Tuning a Nanobody Against a HIRAN Domain Protein

The target, from a HIRAN domain-containing protein of Pseudomonadota: MEVEIFGPGLFAVQVVGESRRQGVLAAAAARGGEVSAVLRPEDDNPHDPNAVRVEIEGQLCGYLPRDTARLYRGNLAAAGDARLVVRCRARIAGGFLRPDGARAYYGLKLDLPPMVEE

The starting binder, a nanobody: QVQLQESGGGLVQPGSSLRLSCAASGFTFSDYTMHWVRQAPGKGPEWVSSISSDSSTINYATSVKGRFSISRDNPSKTLYLQMNSLRPEDSAVYYCARELSEKPSPNWIILVYRGQGTQVTVSS

The two are predicted to dock like this:
């Protein structure tokens, strides 16, 4: 069952841990920079029970920031089910060439609704 | 089991009108808030409009407010979108969608069970 969550079009939520996933992000950037991201709760994460994986085309691209993940899980629970796997709009950022020829890392920004303490 | 089938799209000139329909089956249509969503080529899905189960609460995206009108007929399990003053930027595949649960989602729009869509193309 496919579930989509809609934000206000701001793409304000930054994904973390993407430095190790540059190939997936670079390929997406070449195709125009907007993609569908899958947010998958990772309840068995040993470092954060609120962790939320961010995936593009079935591949891990990073995680929601710790505080964002906690709020996201709480708000998702209030809306229906804290363990839902959902899709949202995402946008590739960064990846520009520096003057020395090195490439800045690609980042991923998500369009998620405002989050509040539950 | 849950099925949504959109129809009524077509190729029209700017300024034209179209009426989209969505036939619903496999769930109690009258219990759910229903939505229209559209997706243009190469873009992500864009929420368009919603209507509560009894039609008492209706919302529109800013881009369509004043031009589009959502309605529903619970006895026939049908959702409608009347689109007036169509613009080229309205060109997209339009999808009918059900809200996740029967309870309202006041802060978050979470949609499930969209159909195959109906194409709307607005060009001169």
């Amino acid at each position: 069952m496919e579930v989509e969550i809609f934000g206000p079009g701001l793409f304000a939520v930054q994904v973390v841990g993407e430095s190790r996933r540059q190939g997936v992000l670079a390929a997406a950037a070449a195709r125009g920079g907007e993609v569908s991201a899958v947010l998958r709760p990772e309840d068995d994460n040993p470092h954060d029970p609120n962790a939320v994986r961010v995936e593009i085309e079935g591949q891990l691209c990073g995680y929601l920031p710790r505080d964002t993940a906690r709020l996201y899980r709480g708000n998702l629970a209030a809306a229906g089910d804290a363990r839902l796997v959902v899709r949202c709009r995402a946008r590739i950022a960064g990846g520009f060439l520096r003057p020395d020829g090195a490439r800045a890392y690609y980042g991923l920004k998500l369009d998620l609704p405002p989050m509040v303490e539950e | 089991q849950v099925q949504l089938q959109e129809s009524g799209g077509g190729l029209v000139q700017p300024g034209s009108s179209l009426r989209l329909s969505c036939a619903a089956s496999g769930f109690t249509f009258s219990d759910y808030t229903m939505h229209w969503v559209r997706q243009a080529p190469g873009k992500g899905p864009e929420w368009v409009s919603s209507i509560s189960s009894d039609s008492s609460t209706i919302n529109y995206a800013t881009s369509v407010k004043g031009r589009f009108s959502i309605s529903r007929d619970n006895p026939s399990k049908t959702l409608y979108l009347q689109m007036n003053s169509l613009r080229p930027e309205d060109s997209a595949v339009y999808y009918c969608a059900r809200e996740l649960s029967e309870k309202p989602s006041p802060n978050w729009i979470i949609l499930v069970y969209r159909g195959q869509g109906t194409q709307v193309t607005v060009s001169s």

Residues are numbered sequentially along each chain, not by an antibody scheme. All structures and binding outcomes here are computed predictions, not measurements.

The site combines the target's N-terminal strand, a helix bearing N75 and A79, and nearby loops. The nanobody's third binding loop, CDR3, runs along that strand, with I109 and L111 making backbone hydrogen bonds to target F6 and E4, respectively. Binder W108 lies among target I5, Y72, N75, L76 and P113, while framework residues V37, P45 and W47 gather around target F6. Each candidate carries mutations in the parent, the best nanobody so far.

The first candidate, E102S with W108V and L111I, is expected to reduce affinity. No reliable binding mode emerges. Valine cannot reproduce tryptophan's broad ring or its hydrogen bond to the backbone of target P114, a plausible cause, though the other mutations may contribute.

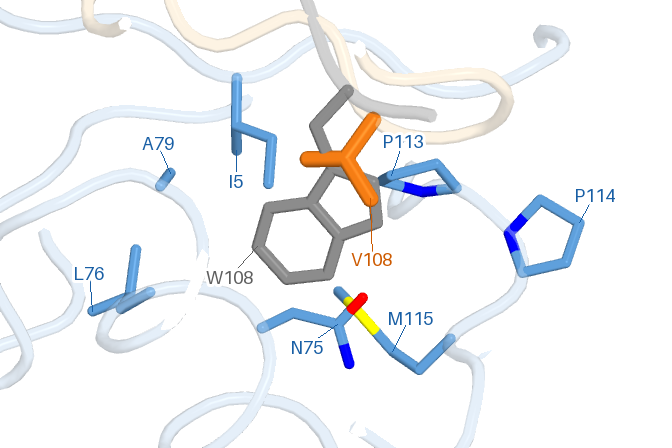
W108V near target I5, N75 and P114, with the old side chain gray, the new one orange and target residues blue. Each close-up shows one of several predicted models, with close polar atoms joined by dashes; the text goes by what most predictions agree on, which may be fewer bonds.

Combining L100Q, W108I and L111N is expected to reduce affinity greatly. Polar amides replace leucines that touched target L84 and F6, and the tryptophan ring disappears. Lost hydrophobic packing may be responsible, but the binder's placement is too uncertain to tell.

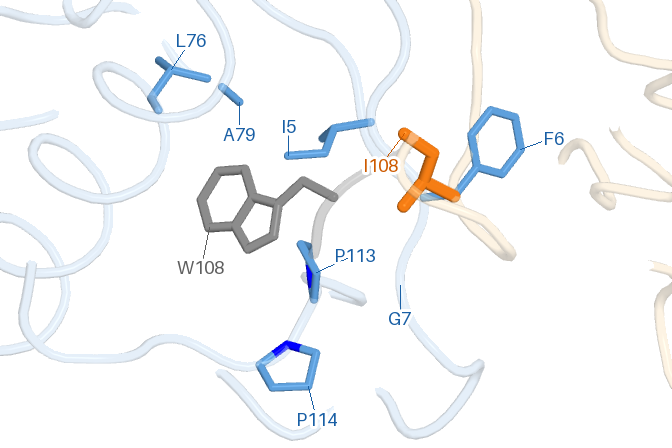
W108I, superimposed on the parent's pose, near target I5, L76 and P113.

With N107I and L111Y, a large reduction in affinity is again expected. In the parent, N107 only grazes target P113, while L111 rests on target F6. The candidate has no dependable pose, so contacts cannot explain the loss.

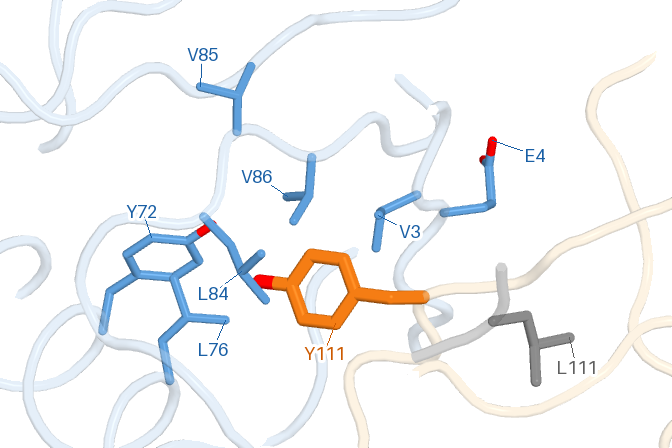
L111Y, overlaid on the parent's pose, with target V3, E4 and L84.

Pairing N107I with L111P is also expected to reduce affinity sharply, and leaves the complex poorly defined. Proline lacks an amide hydrogen and restricts the backbone, which could disrupt pairing with target E4.

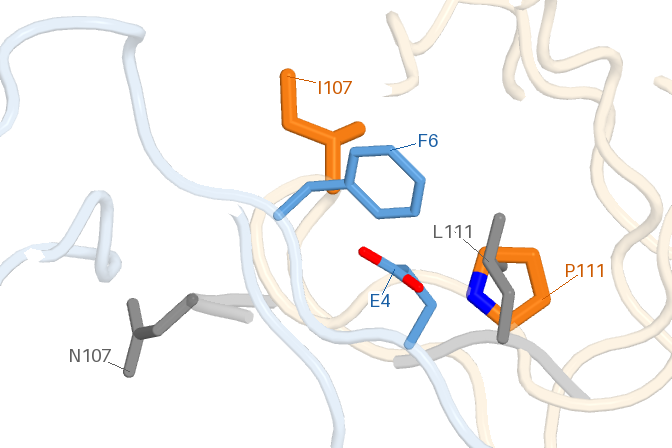
L111P and N107I, placed on the parent's pose, with target E4 and F6.

The mutations L100I, W108V and L111I are expected to reduce affinity greatly. The parent's contacts, including those of W108, give way to no trustworthy arrangement. All the replacements are hydrophobic, suggesting that size and shape also matter.

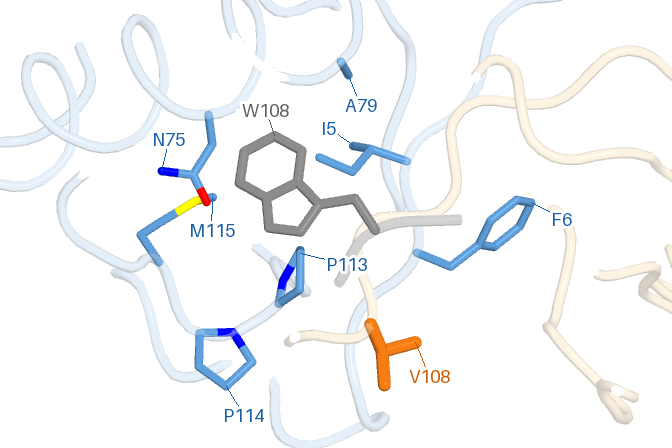
W108V with target I5, F6, N75 and P113.

Together, S101P, N107D and Y113V are expected to leave affinity about the same. Binder D107 meets target P114, and V113 exchanges packing on target M1 for a backbone hydrogen bond to target E2, while P101 loses a faint touch on target A79. Gains and losses may cancel, and the starting design remains the parent.

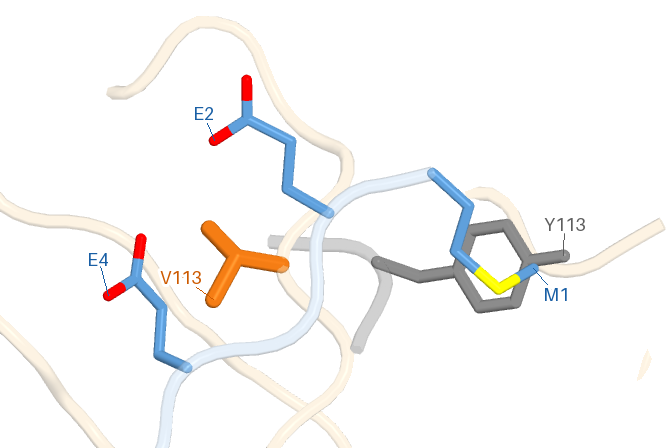
Y113V beside target M1, E2 and E4.

The single mutation S105Y is expected to enhance affinity greatly. Serine made no consistent contact, whereas tyrosine lies against target N75, A78, A79 and E118 and hydrogen-bonds to N75 and E118. Its ring appears well suited to covering the helix's small alanines while also offering a polar tip. Binder S101 gains a hydrogen bond to the backbone of target A79, although W108 leaves target L76. This candidate becomes the parent.

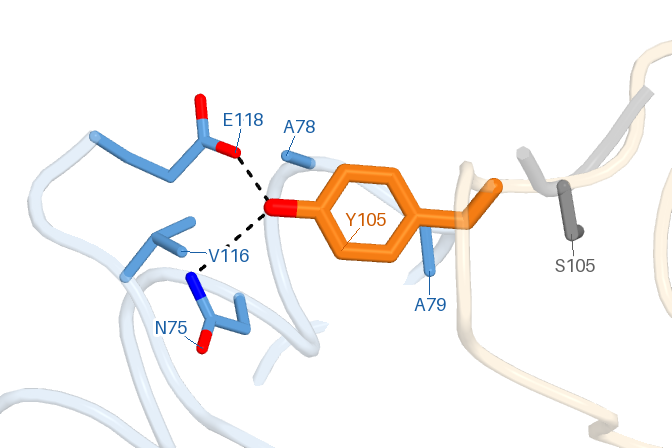
S105Y with target N75, A78, A79 and E118.

Introducing Y105L and L111F is expected to reduce affinity greatly. Binder L105 still covers the helix but loses the tyrosine's hydrogen bonds and its contact with target E118. Since F111 preserves the strand pairing and the packing on target F6, position 105 is the likelier cause.

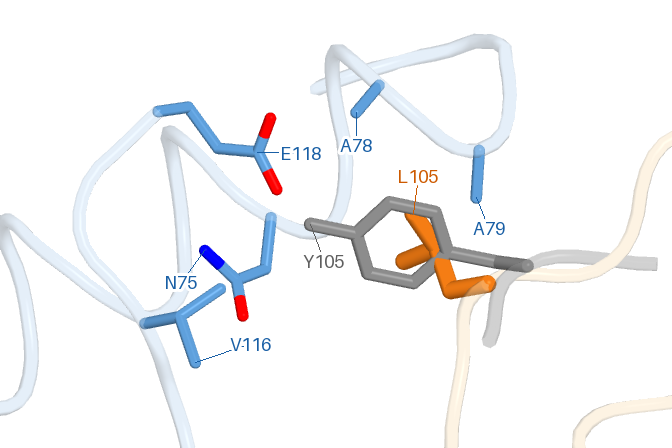
Y105L near target N75, A79 and E118.

On its own, W108M is expected to reduce affinity sharply. Methionine still touches target I5, Y72 and N75 and reaches M115, but gives up target P113 and the hydrogen bond to P114. Binder Y105 also loses its bond to target N75, so the rigid tryptophan may both anchor the loop and position its neighbours.

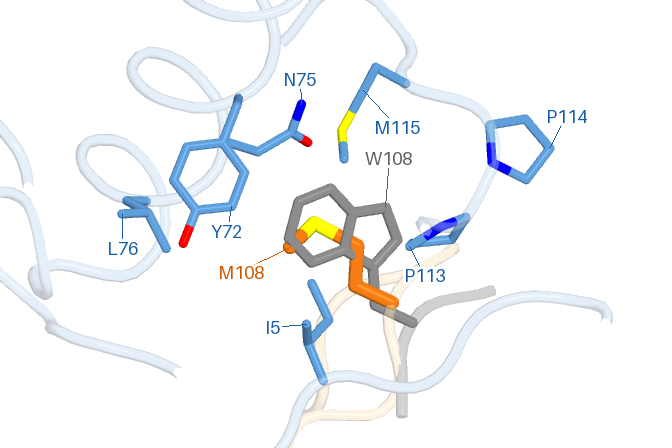
W108M among target I5, Y72, P113, P114 and M115.

For L100T, I109L and V112L, the expectation is greatly reduced affinity. The original side chains touched target L84, F6 and M1, respectively. The candidate cannot be placed reliably, leaving the cause unresolved.

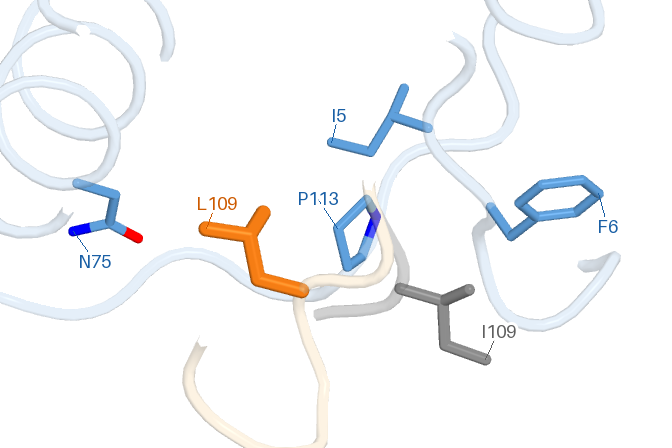
I109L with target I5 and F6.

The combination E102K, Y105S and I109P is expected to reduce affinity greatly. Serine surrenders the tyrosine's contacts, and proline loses the backbone hydrogen bond to target F6 along with most of the packing there. Either could be costly, whereas position 102 makes no lasting contact before or after.

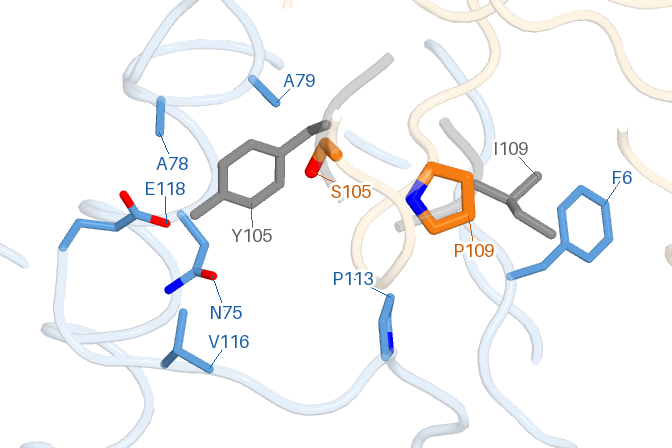
Y105S and I109P with target F6, N75, A79 and E118.

Together, L100Y and L111V are expected to enhance affinity. Binder Y100 keeps the contact with target L84, extends to target V3 and hydrogen-bonds to target D81. The smaller V111 retains leucine's interactions with target E4 and F6. The new contacts point to the tyrosine, but neither mutation is tested alone. Both pass into the new parent.

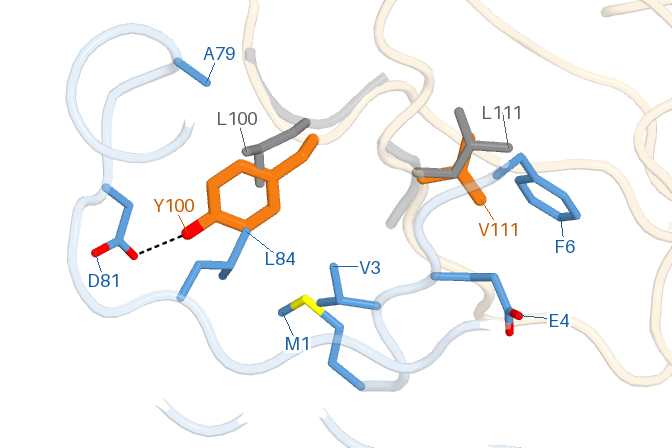
L100Y and L111V with target V3, E4, F6, D81 and L84.

The mutation P106K is expected to leave affinity essentially unchanged. Lysine reaches target V116, where proline had no stable contact, but this apparently adds little. The parent is retained.

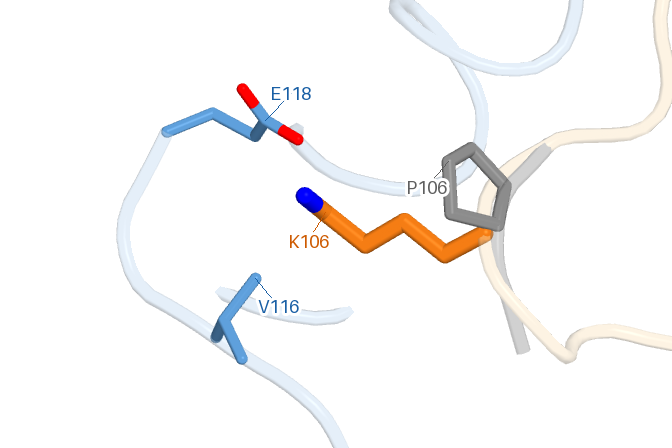
P106K near target V116 and E118.

A candidate carrying Y105N, N107M and Y113N is expected to reduce affinity. The short N105 keeps only the contact with target A79, suggesting that polarity cannot replace the ring's reach. Binder N113 loses the parent's contacts with target E2 and E4, another possible cost, while position 107 stays peripheral.

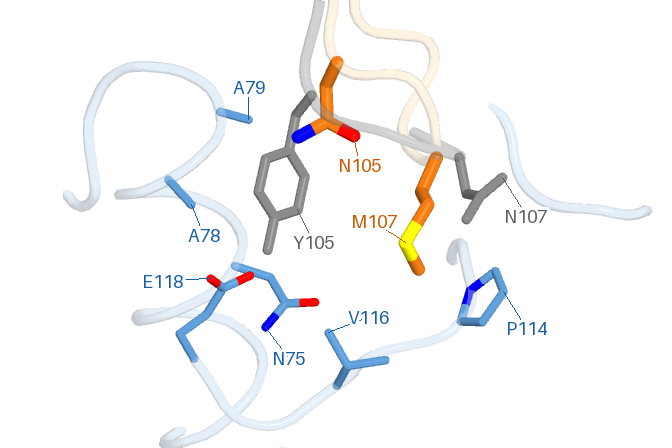
Y105N and N107M with target N75, A79, P114 and E118.

Reduced affinity is expected from I110T alone. Isoleucine sat against target I5, which the smaller, more polar threonine merely brushes, and binder V111 loses its packing on target F6. Hydrophobic bulk here probably helps seat the paired strand.

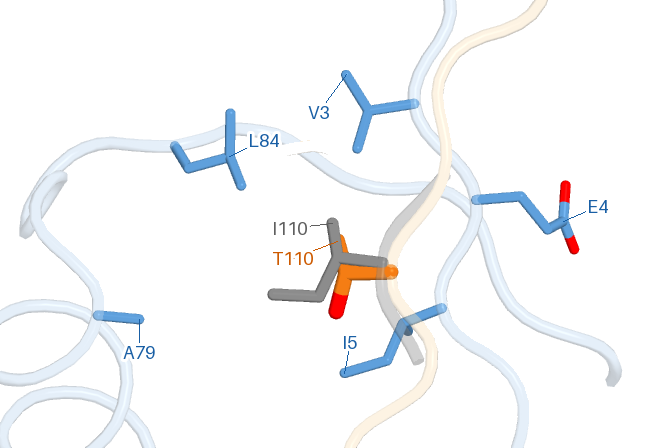
I110T beside target V3, E4, I5 and L84.

The pair W108I and I109Y is expected to reduce affinity greatly. Binder I108 loses the hydrogen bond to target P114, and Y109 keeps its backbone bond to target F6 but no longer packs there. As with W108M, binder Y105 loses its bond to target N75, consistent with a supporting role for tryptophan.

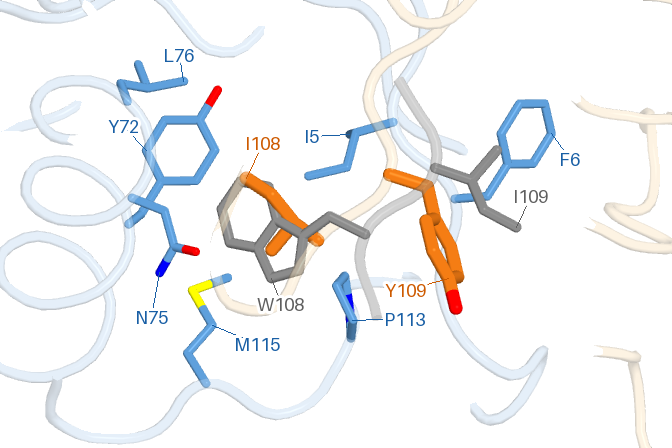
W108I and I109Y among target I5, F6, N75 and P113.

With Y113K, little change in affinity is expected, and the parent stands. Lysine loses the ring's packing on target E2 and E4 but preserves the backbone hydrogen bond to E2, suggesting that this side chain matters little.

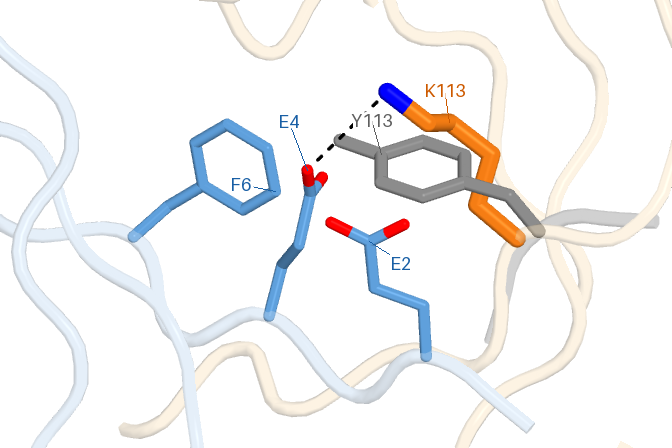
Y113K with target E2, E4 and F6.

Combining S101R, P106K and V112A is expected to enhance affinity. The hydrogen bond from position 101 moves from the backbone of target A79 to that of G80, against which arginine also packs. Binder K106 touches target V116 and forms a salt bridge with target E118, while A112 largely releases target M1, now contacted by binder Y100. Because P106K alone was neutral and lacked the salt bridge, the gain seems to require at least one accompanying mutation. All three are kept.

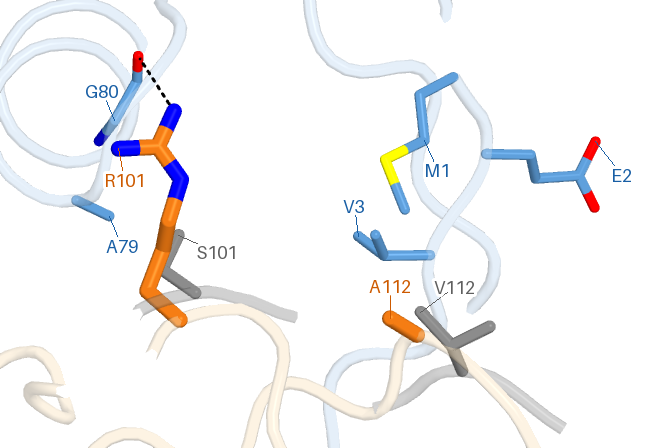
V112A and S101R with target M1, E2, V3, A79 and G80.

The best design overall carries L100Y, S101R, S105Y, P106K, L111V and V112A, which together are expected to enhance affinity greatly over the start, with a confidently modelled interface. Its sequence: QVQLQESGGGLVQPGSSLRLSCAASGFTFSDYTMHWVRQAPGKGPEWVSSISSDSSTINYATSVKGRFSISRDNPSKTLYLQMNSLRPEDSAVYYCAREYREKPYKNWIIVAYRGQGTQVTVSS

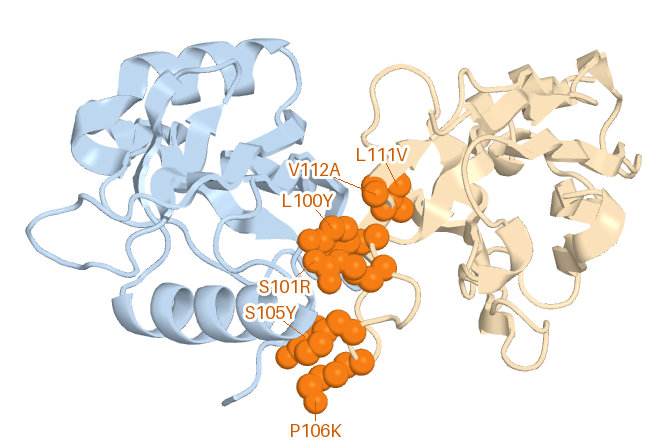
The final complex, with the target pale blue, the binder pale orange and side chains that differ from the start as orange spheres.

For this target, the predictions favor a CDR3 that pairs with the N-terminal strand through binder positions 109 and 111. Aliphatic side chains suit 109 to 111, with framework V37, P45 and W47 helping to cover target F6. The clearest preferences are tryptophan at 108 and tyrosine at 105, each combining broad packing with hydrogen bonding. Tyrosine at 100, arginine at 101 and lysine at 106 extend the interface onto the target's loops, though their benefit appears only in combinations, and position 113 is comparatively tolerant. The predictions discourage replacing the rings at 105 and 108, placing a small polar residue at 110 and, less directly, putting proline in the paired strand.